# Antibody Fv design against a Clostridium glycosyltransferase

Target, a Clostridium glycosyltransferase (possibly a single domain): MNNIVFLHSSSELYGSDRSLLNLVKNLDKDKFNITVILPEDGPLVDKINRFDNVEVIINELAVLRRKNLSLSGMSQYFIMLIKSIKFINNLIKEKNIDIVYTNT

Starting Fv, numbered sequentially along each chain: VH: EVQLVQSGPEVKKPGASIKVSCRASGYTFTTYAITWVRQAPGQGLEWMGWIRTGSGRTNSAQKFQGRVTMTTDTSTSTAYMEVRSLRSDDTAVYYCARAFFYYPTIGPLDYWGQGTLVTVSS VL: DIVMTQSPLSLPVTLGQPASISCRSSRGGPERKARRRLNWFQQRPGQSPRRLIHNASSRASGVPDRFSGSGSRTDFTLKISRVEAEDVGVYYCMQSLHYPATFGQGTKVEIK

A model of the two together, with the target as the first chain:
């Protein structure tokens, strides 16, 4: 049994959201346990949470977005990046994750 | 190391309110939810509610809706739980605990505070 | 609300002997989700609860291998293969499959 985490930046039903949905739908449920980390609730959440082998975690820091290009904005971006890495590392240990997939 | 340190015990009269604090350390506070659970003397565990520390969104058990307010101060990595209009049957040890927010509820409560005894008596 | 029924509520055990605690949910769900959302906690006398088992069968860090969990859908079991003096306390199951999360009544394990 392989443990996969998907870090996904949106909970809508646009191109990349639908690509994730199709990927999750077509992964062999007998070979994969899937965790999807989404920044917020949305229509994607209900659709992927229906699969028995899928767990959804809502965490606003799972997706870093560059909001500011100023020097102070870059400093806060790097701080948030470090926090996101720590969160992901803790998750990998907690769930024995074999594969981390990121999709923007 | 992850720690949740709660405020000390308190004695209150019926009708008063209580605000229990839970200071988190050893992890990024805004990446986990905080759950509140209480235990009346000699009784089992009773789930009260949760707060998503990143967004401030909350949910409480229907029994406590209207009487319980949960908040956070992200600058001090501290969660707060306030119970208003205290009754004698609110006498309990109140715990905070950390969990991931697994849609639509919470995940395992992996770290617990030491508990805060609140005694409500006239 | 989902009722979690533990059996027995009181469990006196001889040191070195096995102990078994049952937890039954009033409402089930898909097998894998039900297992992922079932947790066990241990509360030693005078202490806070601590996580013992998550995902129905996965031991938390620092939990001895004499503790094991099993079960699916609505029926779950916690076993202690050889009870030690430090295992005295109250054991709770918790479901978080359905809103709101709920605890079992607790099972008091004590040495006879």
């Amino acid at each position: 049994m392989n443990n996969i985490v998907f870090l996904h930046s949106s909970s809508e039903l646009y191109g990349s959201d639908r690509s994730l949905l199709n990927l999750v739908k077509n992964l062999d449920k007998d070979k994969f346990n899937i965790t999807v980390i989404l920044p917020e609730d949305g229509p994607l959440v209900d659709k992927i949470n229906r699969f028995d082998n899928v767990e959804v975690i809502i965490n606003e820091l799972a997706v870093l977005r560059r909001k500011n290009l100023s020097l102070s904005g870059m400093s806060q971006y790097f701080i948030m990046l470090i926090k996101s890495i720590k969160f992901i590392n803790n998750l990998i240990k907690e769930k024995n994750i074999d594969i981390v997939y990121t999709n923007t | 190391e992850v720690q949740l340190v709660q405020s000390g015990p308190e004695v209150k009269k019926p009708g008063a309110s209580i605000k229990v604090s839970c200071r988190a350390s050893g992890y990024t506070f805004t990446t986990y939810a905080i759950t509140w659970v209480r235990q009346a003397p000699g009784q089992g565990l009773e789930w009260m509610g949760w707060i998503r520390t990143g967004s401030g969104r909350t949910n409480s058990a229907q029994k406590f809706q209207g009487r319980v307010t949960m908040t956070t101060d992200t600058s001090t990595s501290t969660a707060y739980m306030e119970v208003r209009s205290l009754r004698s049957d609110d006498t309990a040890v109140y715990y905070c605990a950390r969990a991931f927010f697994y849609y639509p509820t919470i995940g395992p409560l992996d770290y617990w505070g030491q508990g805060t005894l609140v005694t409500v008596s006239s | 609300d989902i009722v979690m029924t533990q059996s027995p509520l009181s469990l006196p055990v001889t040191l070195g002997q096995p102990a078994s605690i049952s937890c039954r949910s009033s409402r089930g769900g898909p097998e894998r989700k039900a297992r992922r959302r079932l947790n066990w906690f241990q509360q030693r006398p005078g202490q806070s609860p601590r996580r013992l088992i998550h995902n129905a069968s996965s031991r938390a860090s620092g939990v001895p291998d004499r503790f094991s969990g099993s079960g699916s859908r609505t029926d779950f079991t916690l076993k202690i293969s050889r009870v030690e003096a430090e295992d005295v306390g109250v054991y709770y199951c918790m479901q978080s499959l359905h809103y709101p999360a709920t605890f079992g009544q607790g099972t008091k394990v004590e040495i006879k």

All structures and outcomes here were computed, and none was tested experimentally.

## Trial 1: heavy-chain F101→H

Heavy-chain F101, in CDR-H3, packed on target I58 and shared a backbone hydrogen bond with it. With histidine there, computed binding was essentially unchanged, and the starting Fv remained the working design. The backbone bond survived while the packing disappeared, suggesting that the phenyl ring contributed little.

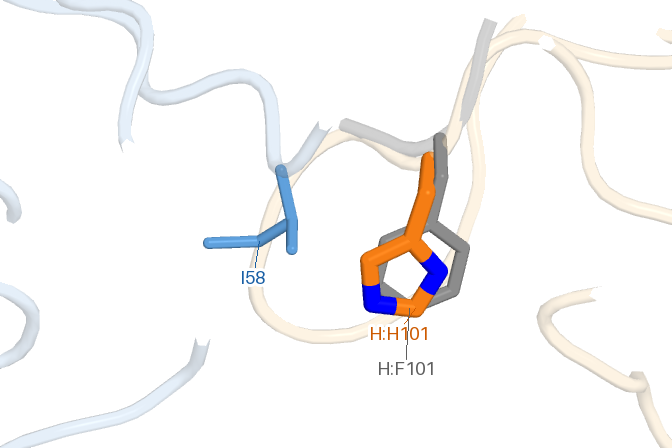
Heavy-chain F101→H beside target I58, with the old side chain gray, the new one orange and target residues blue. In every panel, a dashed line is a polar contact in that particular model; only those that persist from model to model count as bonds in the text.

## Trial 2: heavy-chain F101→Y

F101→Y added a hydroxyl to the same heavy-chain ring lying against target I58. The variant was about level by the score and was set aside. Tyrosine kept the packing and backbone bond, but its hydroxyl apparently found no partner.

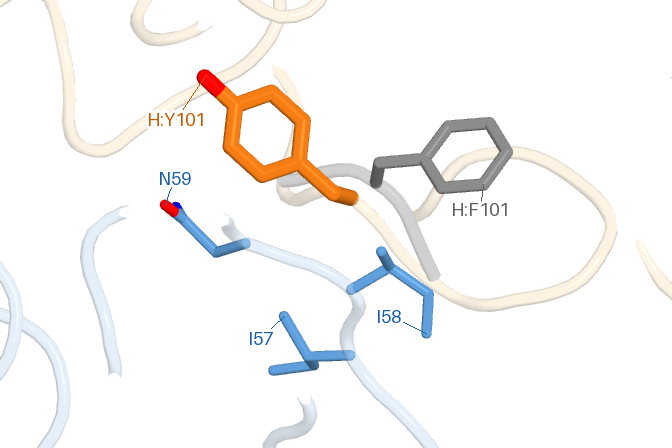
Heavy-chain F101→Y with target I57, I58 and N59.

## Trial 3: light-chain R36→K

Light-chain R36, in CDR-L1, formed a salt bridge with target E55 and hydrogen bonds to the backbone of D52 and V54. Lysine made an equally good predicted binder and was not adopted. It merely packed on E55, so arginine's polar contacts seemed dispensable at this stage.

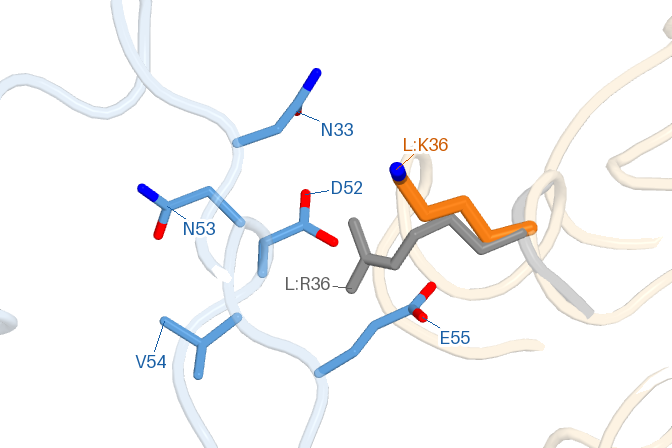
Light-chain R36→K near target D52, V54 and E55.

## Trial 4: light-chain R36→P

Proline replaced the same arginine, which reached target D52, V54 and E55. By the model, binding was about as likely as before, and the working design stood. Proline made no lasting target contact, and its light-chain neighbors shifted: K33, A34 and R35 gained contacts while P30 and R32 lost some. The loop may have compensated by rearranging.

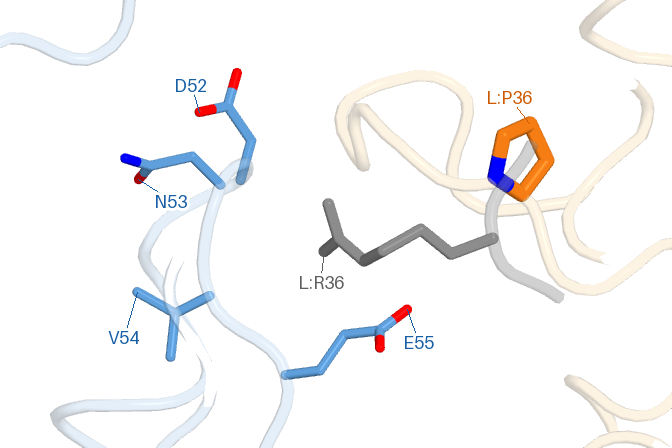
Light-chain R36→P opposite target D52 through E55.

## Trial 5: heavy-chain R52→Q

In CDR-H2, heavy-chain R52 rested on target I58 and paired with the charge of E60. Glutamine left predicted stability about the same and was not kept. It traded those contacts for a hydrogen bond to the I58 backbone, evidently an even exchange.

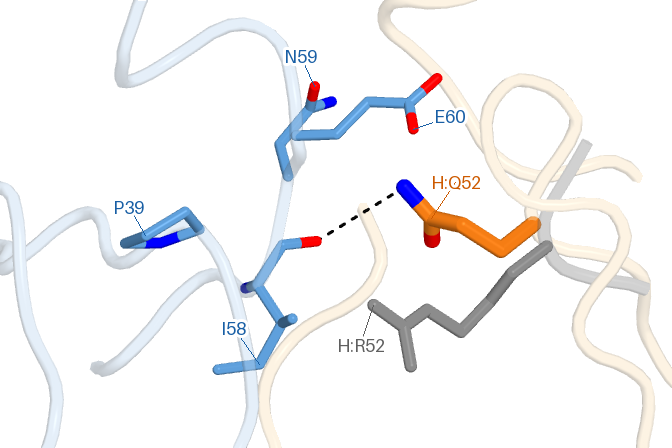
Heavy-chain R52→Q with target I58, N59 and E60.

## Trial 6: heavy-chain F101→P

This mutation put proline in place of heavy-chain F101, the residue packed and backbone-bonded against target I58. Computed binding went up, and the variant became the working design. Proline only grazed the target strand at V56 through I58, while heavy-chain Y103 took up packing on I58 and R52 lost it. Those contacts hardly explain the gain, but proline restricts the backbone and may have favored a suitable CDR-H3 shape.

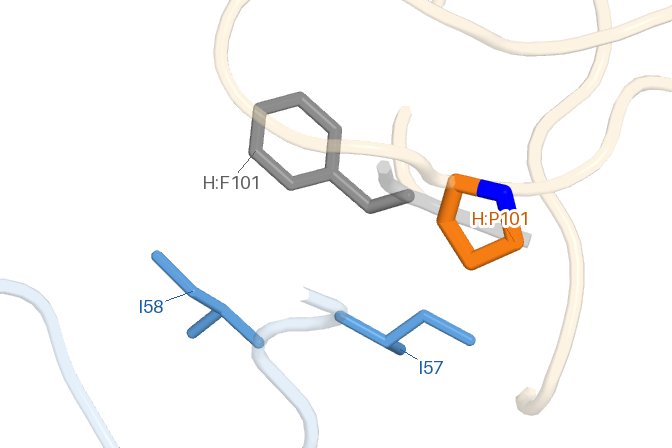
Heavy-chain F101→P beside target I57 and I58.

## Trial 7: heavy-chain T28→H and R98→N, light-chain K33→N

Heavy-chain T28 brushed target K86, and R98 formed a salt bridge with E94. Light-chain K33 hydrogen-bonded to target N49, D52 and V54 and paired with E55. The triple mutant was far inferior by the score and was discarded. The model could not place it reliably. Removing two positive charges facing glutamates was a plausible cause, though no mutation was tested alone.

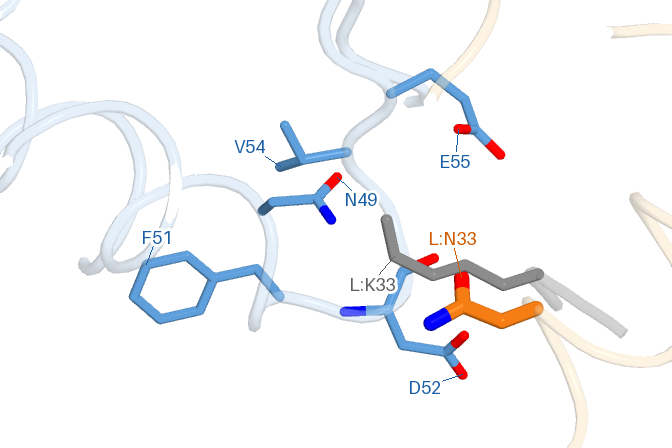
Light-chain K33→N overlaid on the earlier pose, near target N49, D52, V54 and E55.

## Trial 8: heavy-chain Y32→F, light-chain R32→K and K33→D

Heavy-chain Y32 scarcely reached target E94. Light-chain R32 hydrogen-bonded to target K29, F32, N33 and D52, next to K33 and its network around D52 and E55. Together the mutations gave a poorer predicted binder, which was dropped. No dependable pose emerged. Aspartate might have been repelled by the acidic patch, and lysine offers fewer hydrogen-bond donors than arginine, but the effects could not be separated.

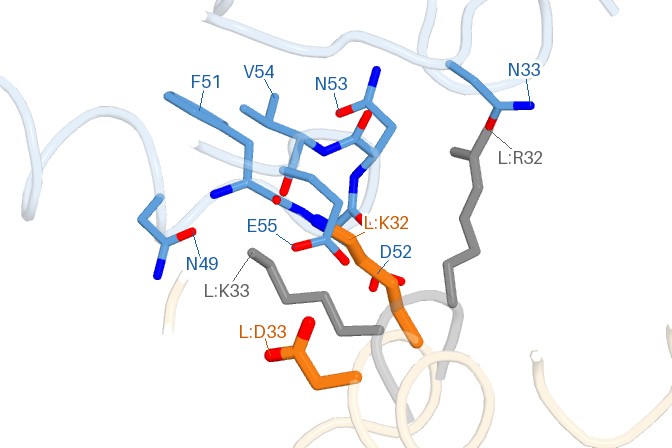
Light-chain R32→K and K33→D overlaid on the earlier pose, near target N33, N49, D52 and E55.

## Trial 9: heavy-chain T31→S and F100→G, light-chain E31→R

Heavy-chain T31 and F100 lay against a target helix, at F87 and E94 respectively, while light-chain E31 skimmed D52. The combination was less likely to bind, by the model, and was not retained. Its placement was uncertain. Both heavy-chain mutations removed packing surface and glycine could have loosened CDR-H3, although the light-chain mutation may also have mattered.

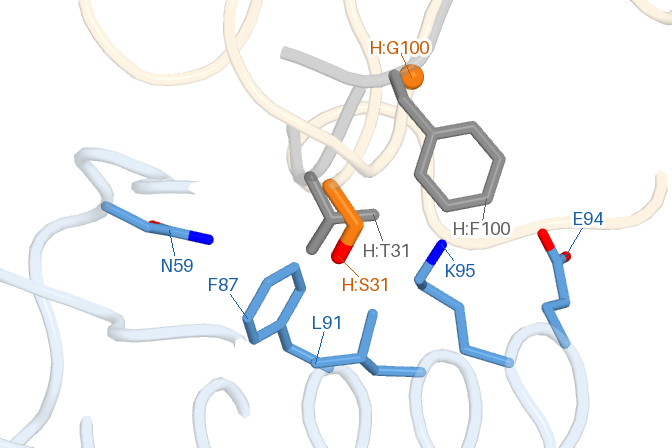
Heavy-chain T31→S and F100→G overlaid on the earlier pose, near target F87, L91 and E94.

## Trial 10: light-chain R37→N

Light-chain R37 supplied one of several salt bridges to target E55. Computed binding held steady with asparagine, and arginine stayed. The shorter side chain had no persistent target contact, while light-chain K33 gained a hydrogen bond to the target F51 backbone. Neighboring basic residues probably made this bridge redundant.

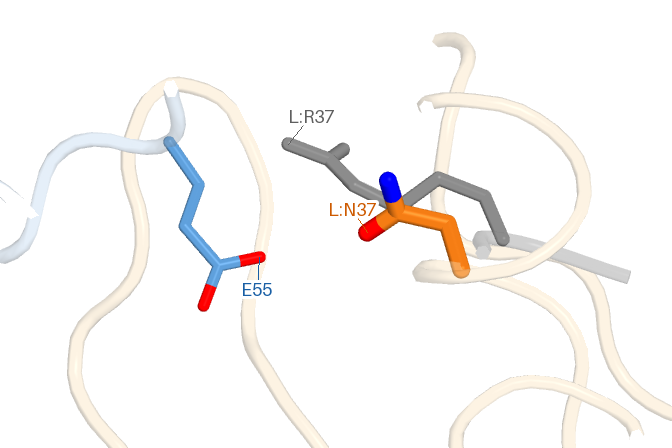
Light-chain R37→N opposite target E55.

## Trial 11: heavy-chain P101→K

Lysine replaced heavy-chain P101, which sat lightly against target V56 through I58. This was predicted to destabilize the complex, so proline remained. The variant had no well-defined pose. Since three aromatic residues had been tolerated here, a flexible, charged side chain near target I57 and F87 may have been the problem, beyond losing proline's rigidity.

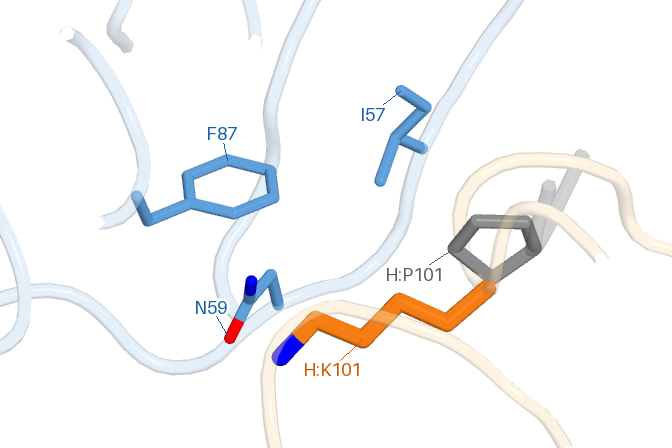
Heavy-chain P101→K overlaid on the earlier pose, near target I57, N59 and F87.

## Trial 12: heavy-chain T31→H

In the working design, heavy-chain T31 of CDR-H1 touched only target F87. The histidine variant was superior by the score and was carried forward. H31 packed on target N59, L61, K83 and F87, and its backbone hydrogen-bonded to N59. The larger ring probably filled the space between the target's loop and helix better than threonine.

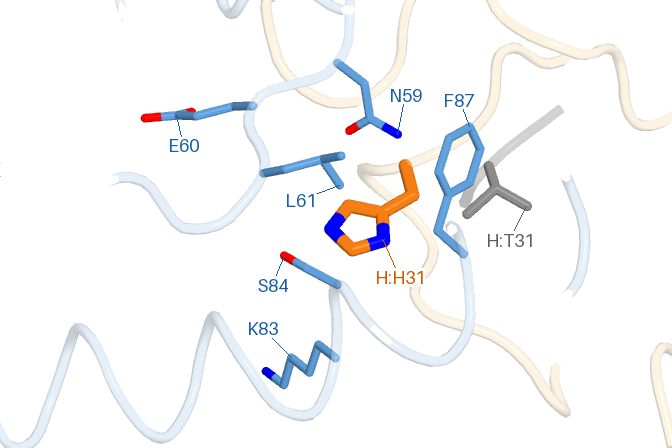
Heavy-chain T31→H among target N59, L61, K83 and F87.

## Trial 13: heavy-chain H31→D and P101→M, light-chain R37→G

Heavy-chain H31 spanned target N59, L61, K83 and F87. P101 by now packed on I57, I58 and F87, with a backbone bond to I58, and light-chain R37 paired with E55. Computed binding fell sharply, and all three mutations were rejected. Aspartate reached only N59 and F87, methionine kept just the backbone bond, and glycine made no steady contact. Lost packing was a likely cause, but this trial could not apportion it.

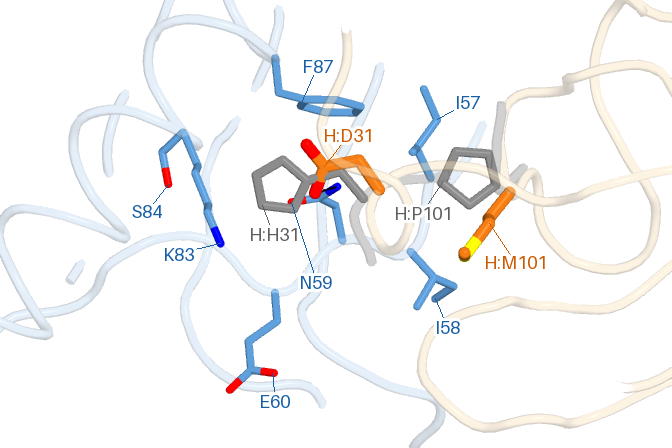
Heavy-chain H31→D and P101→M with target I57, I58, N59, K83 and F87.

## Trial 14: heavy-chain H31→D

Here aspartate alone replaced heavy-chain H31, the ring between target N59, L61, K83 and F87. The result was a much poorer predicted binder, and histidine stayed. D31 hydrogen-bonded to N59 and touched F87 but lost L61 and K83. A small, charged group seemed ill suited to this partly hydrophobic site, and it could by itself have accounted for the previous trial's drop.

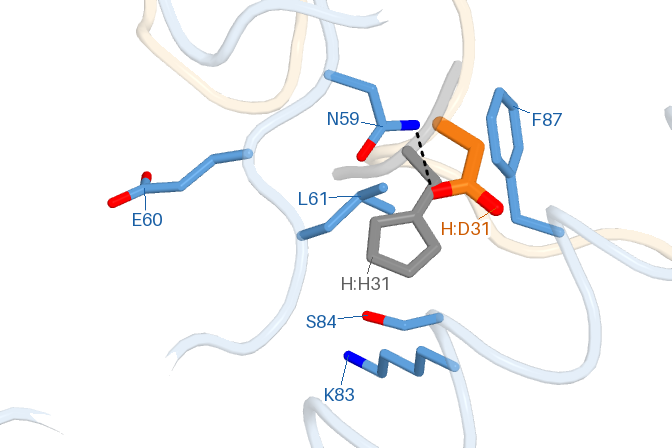
Heavy-chain H31→D among target N59, L61, K83 and F87.

## Trial 15: light-chain R36→K

Light-chain R36 still bonded to target D52, V54 and E55, and now also lay near the positive charge of K95. This time lysine was inferior by the score and was not kept. It packed on E55 but gave up the hydrogen bonds and salt bridge while remaining close to K95. That uncompensated repulsion may explain why a mutation harmless in trial 3 carried a cost here.

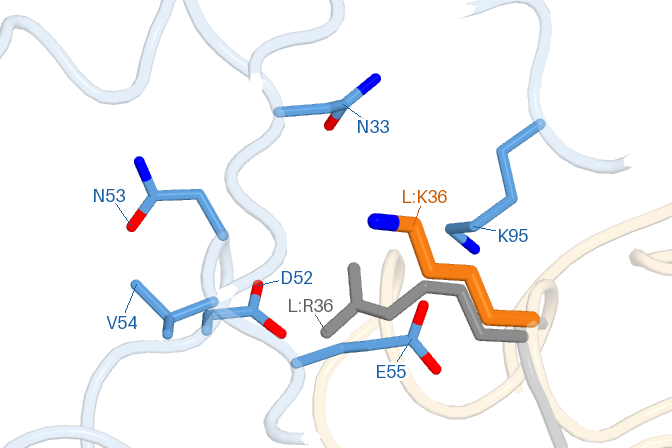
Light-chain R36→K near target D52, V54, E55 and K95.

## Trial 16: heavy-chain A99→S, light-chain E31→P and R36→H

Heavy-chain A99 had no regular target contact, and light-chain E31 grazed D52. Light-chain R36 bonded to D52, V54 and E55 beside K95. The three mutations were predicted to stabilize the complex, and all entered the working design. S99 and P31 touched no more than their predecessors, whereas H36 hydrogen-bonded to both E55 and K95. A largely neutral histidine could suit those opposite charges, and proline may have stiffened CDR-L1, but no single mutation could be credited.

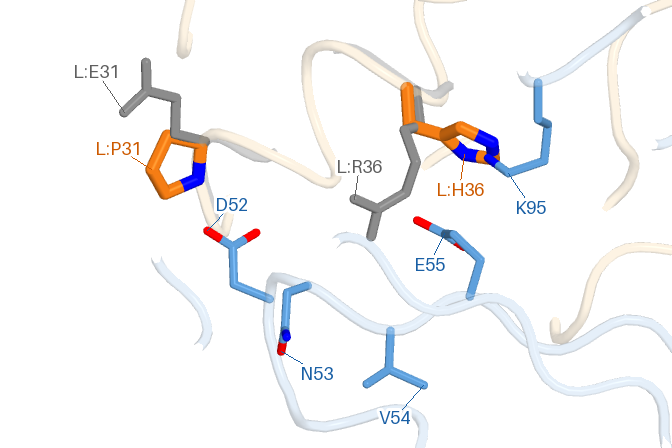
Light-chain R36→H and E31→P with target D52, E55 and K95.

## Trial 17: heavy-chain Y102→W

Heavy-chain Y102, in CDR-H3, lay on target strand residues E55 and I57. Tryptophan made binding more likely, by the model, and was adopted. It retained both contacts and added T35, V56, L91 and K95. The broader indole ring probably helped by covering the surface between the strands and the helix.

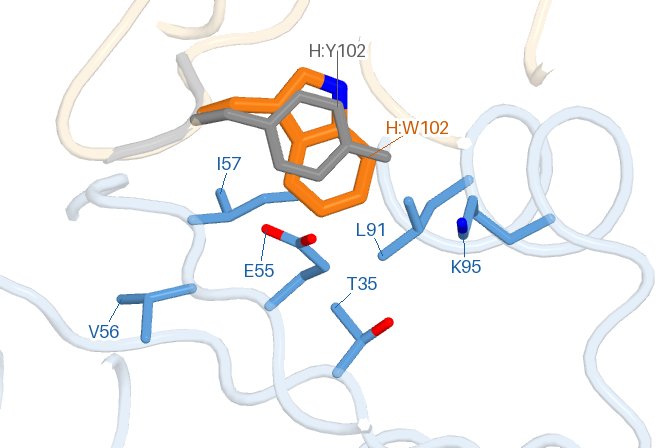
Heavy-chain Y102→W among target T35, E55, V56, I57, L91 and K95.

## Trial 18: heavy-chain F100→L

Heavy-chain F100 lay along the target helix, touching F87, N90, L91 and E94. With leucine, computed binding went down steeply, so phenylalanine stayed. L100 reached only F87, and heavy-chain Y32, P101 and W102 each lost a helix contact too. The flat ring apparently supported its neighbors' packing in a way that a smaller, branched side chain could not.

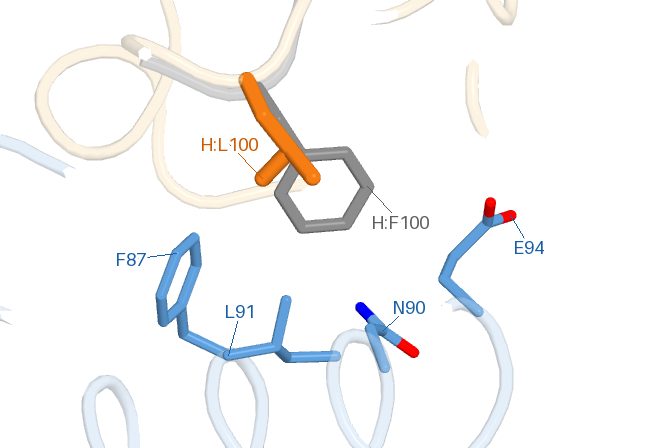
Heavy-chain F100→L against target F87, N90, L91 and E94.

## The best design and what the predictions favor

The design from trial 17 was the best overall, a far better predicted binder than the start, with a confidently modelled interface. It carried heavy-chain T31→H, A99→S, F101→P and Y102→W, plus light-chain E31→P and R36→H.

Final sequence: VH: EVQLVQSGPEVKKPGASIKVSCRASGYTFTHYAITWVRQAPGQGLEWMGWIRTGSGRTNSAQKFQGRVTMTTDTSTSTAYMEVRSLRSDDTAVYYCARSFPWYPTIGPLDYWGQGTLVTVSS VL: DIVMTQSPLSLPVTLGQPASISCRSSRGGPPRKARHRLNWFQQRPGQSPRRLIHNASSRASGVPDRFSGSGSRTDFTLKISRVEAEDVGVYYCMQSLHYPATFGQGTKVEIK

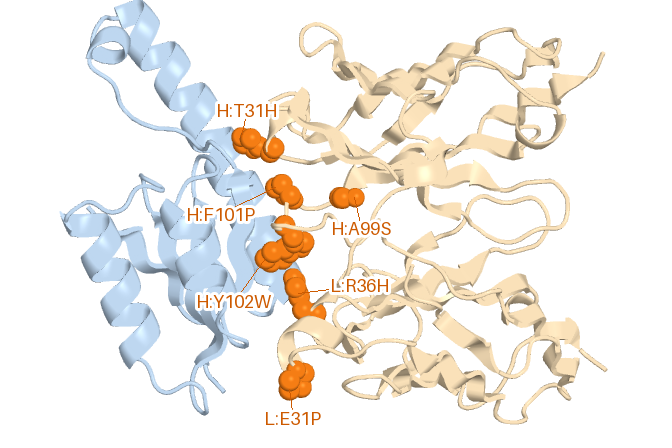
The final complex, with the target pale blue, the binder pale orange and mutated side chains as orange spheres.

The predictions favored large rings against the target's I57 strand and F87/L91 helix: heavy-chain H31, F100 and W102. Between the last two, proline did best at 101, and it joined Y103 in backbone hydrogen bonding to target I58 and V56.

Around target D52 and E55, the modelled interface relied on hydrogen bonds from light-chain R32 and K33, though neither was mutated alone. Light-chain 36, between target E55 and K95, appeared to suit histidine, with the caveat that it arrived with two other mutations. Heavy-chain R52 and light-chain R37 tolerated neutral amides when tested.

The predictions argued against aspartate at heavy-chain 31, a smaller side chain at 100, lysine at 101, and lysine at light-chain 36 once target K95 was close by.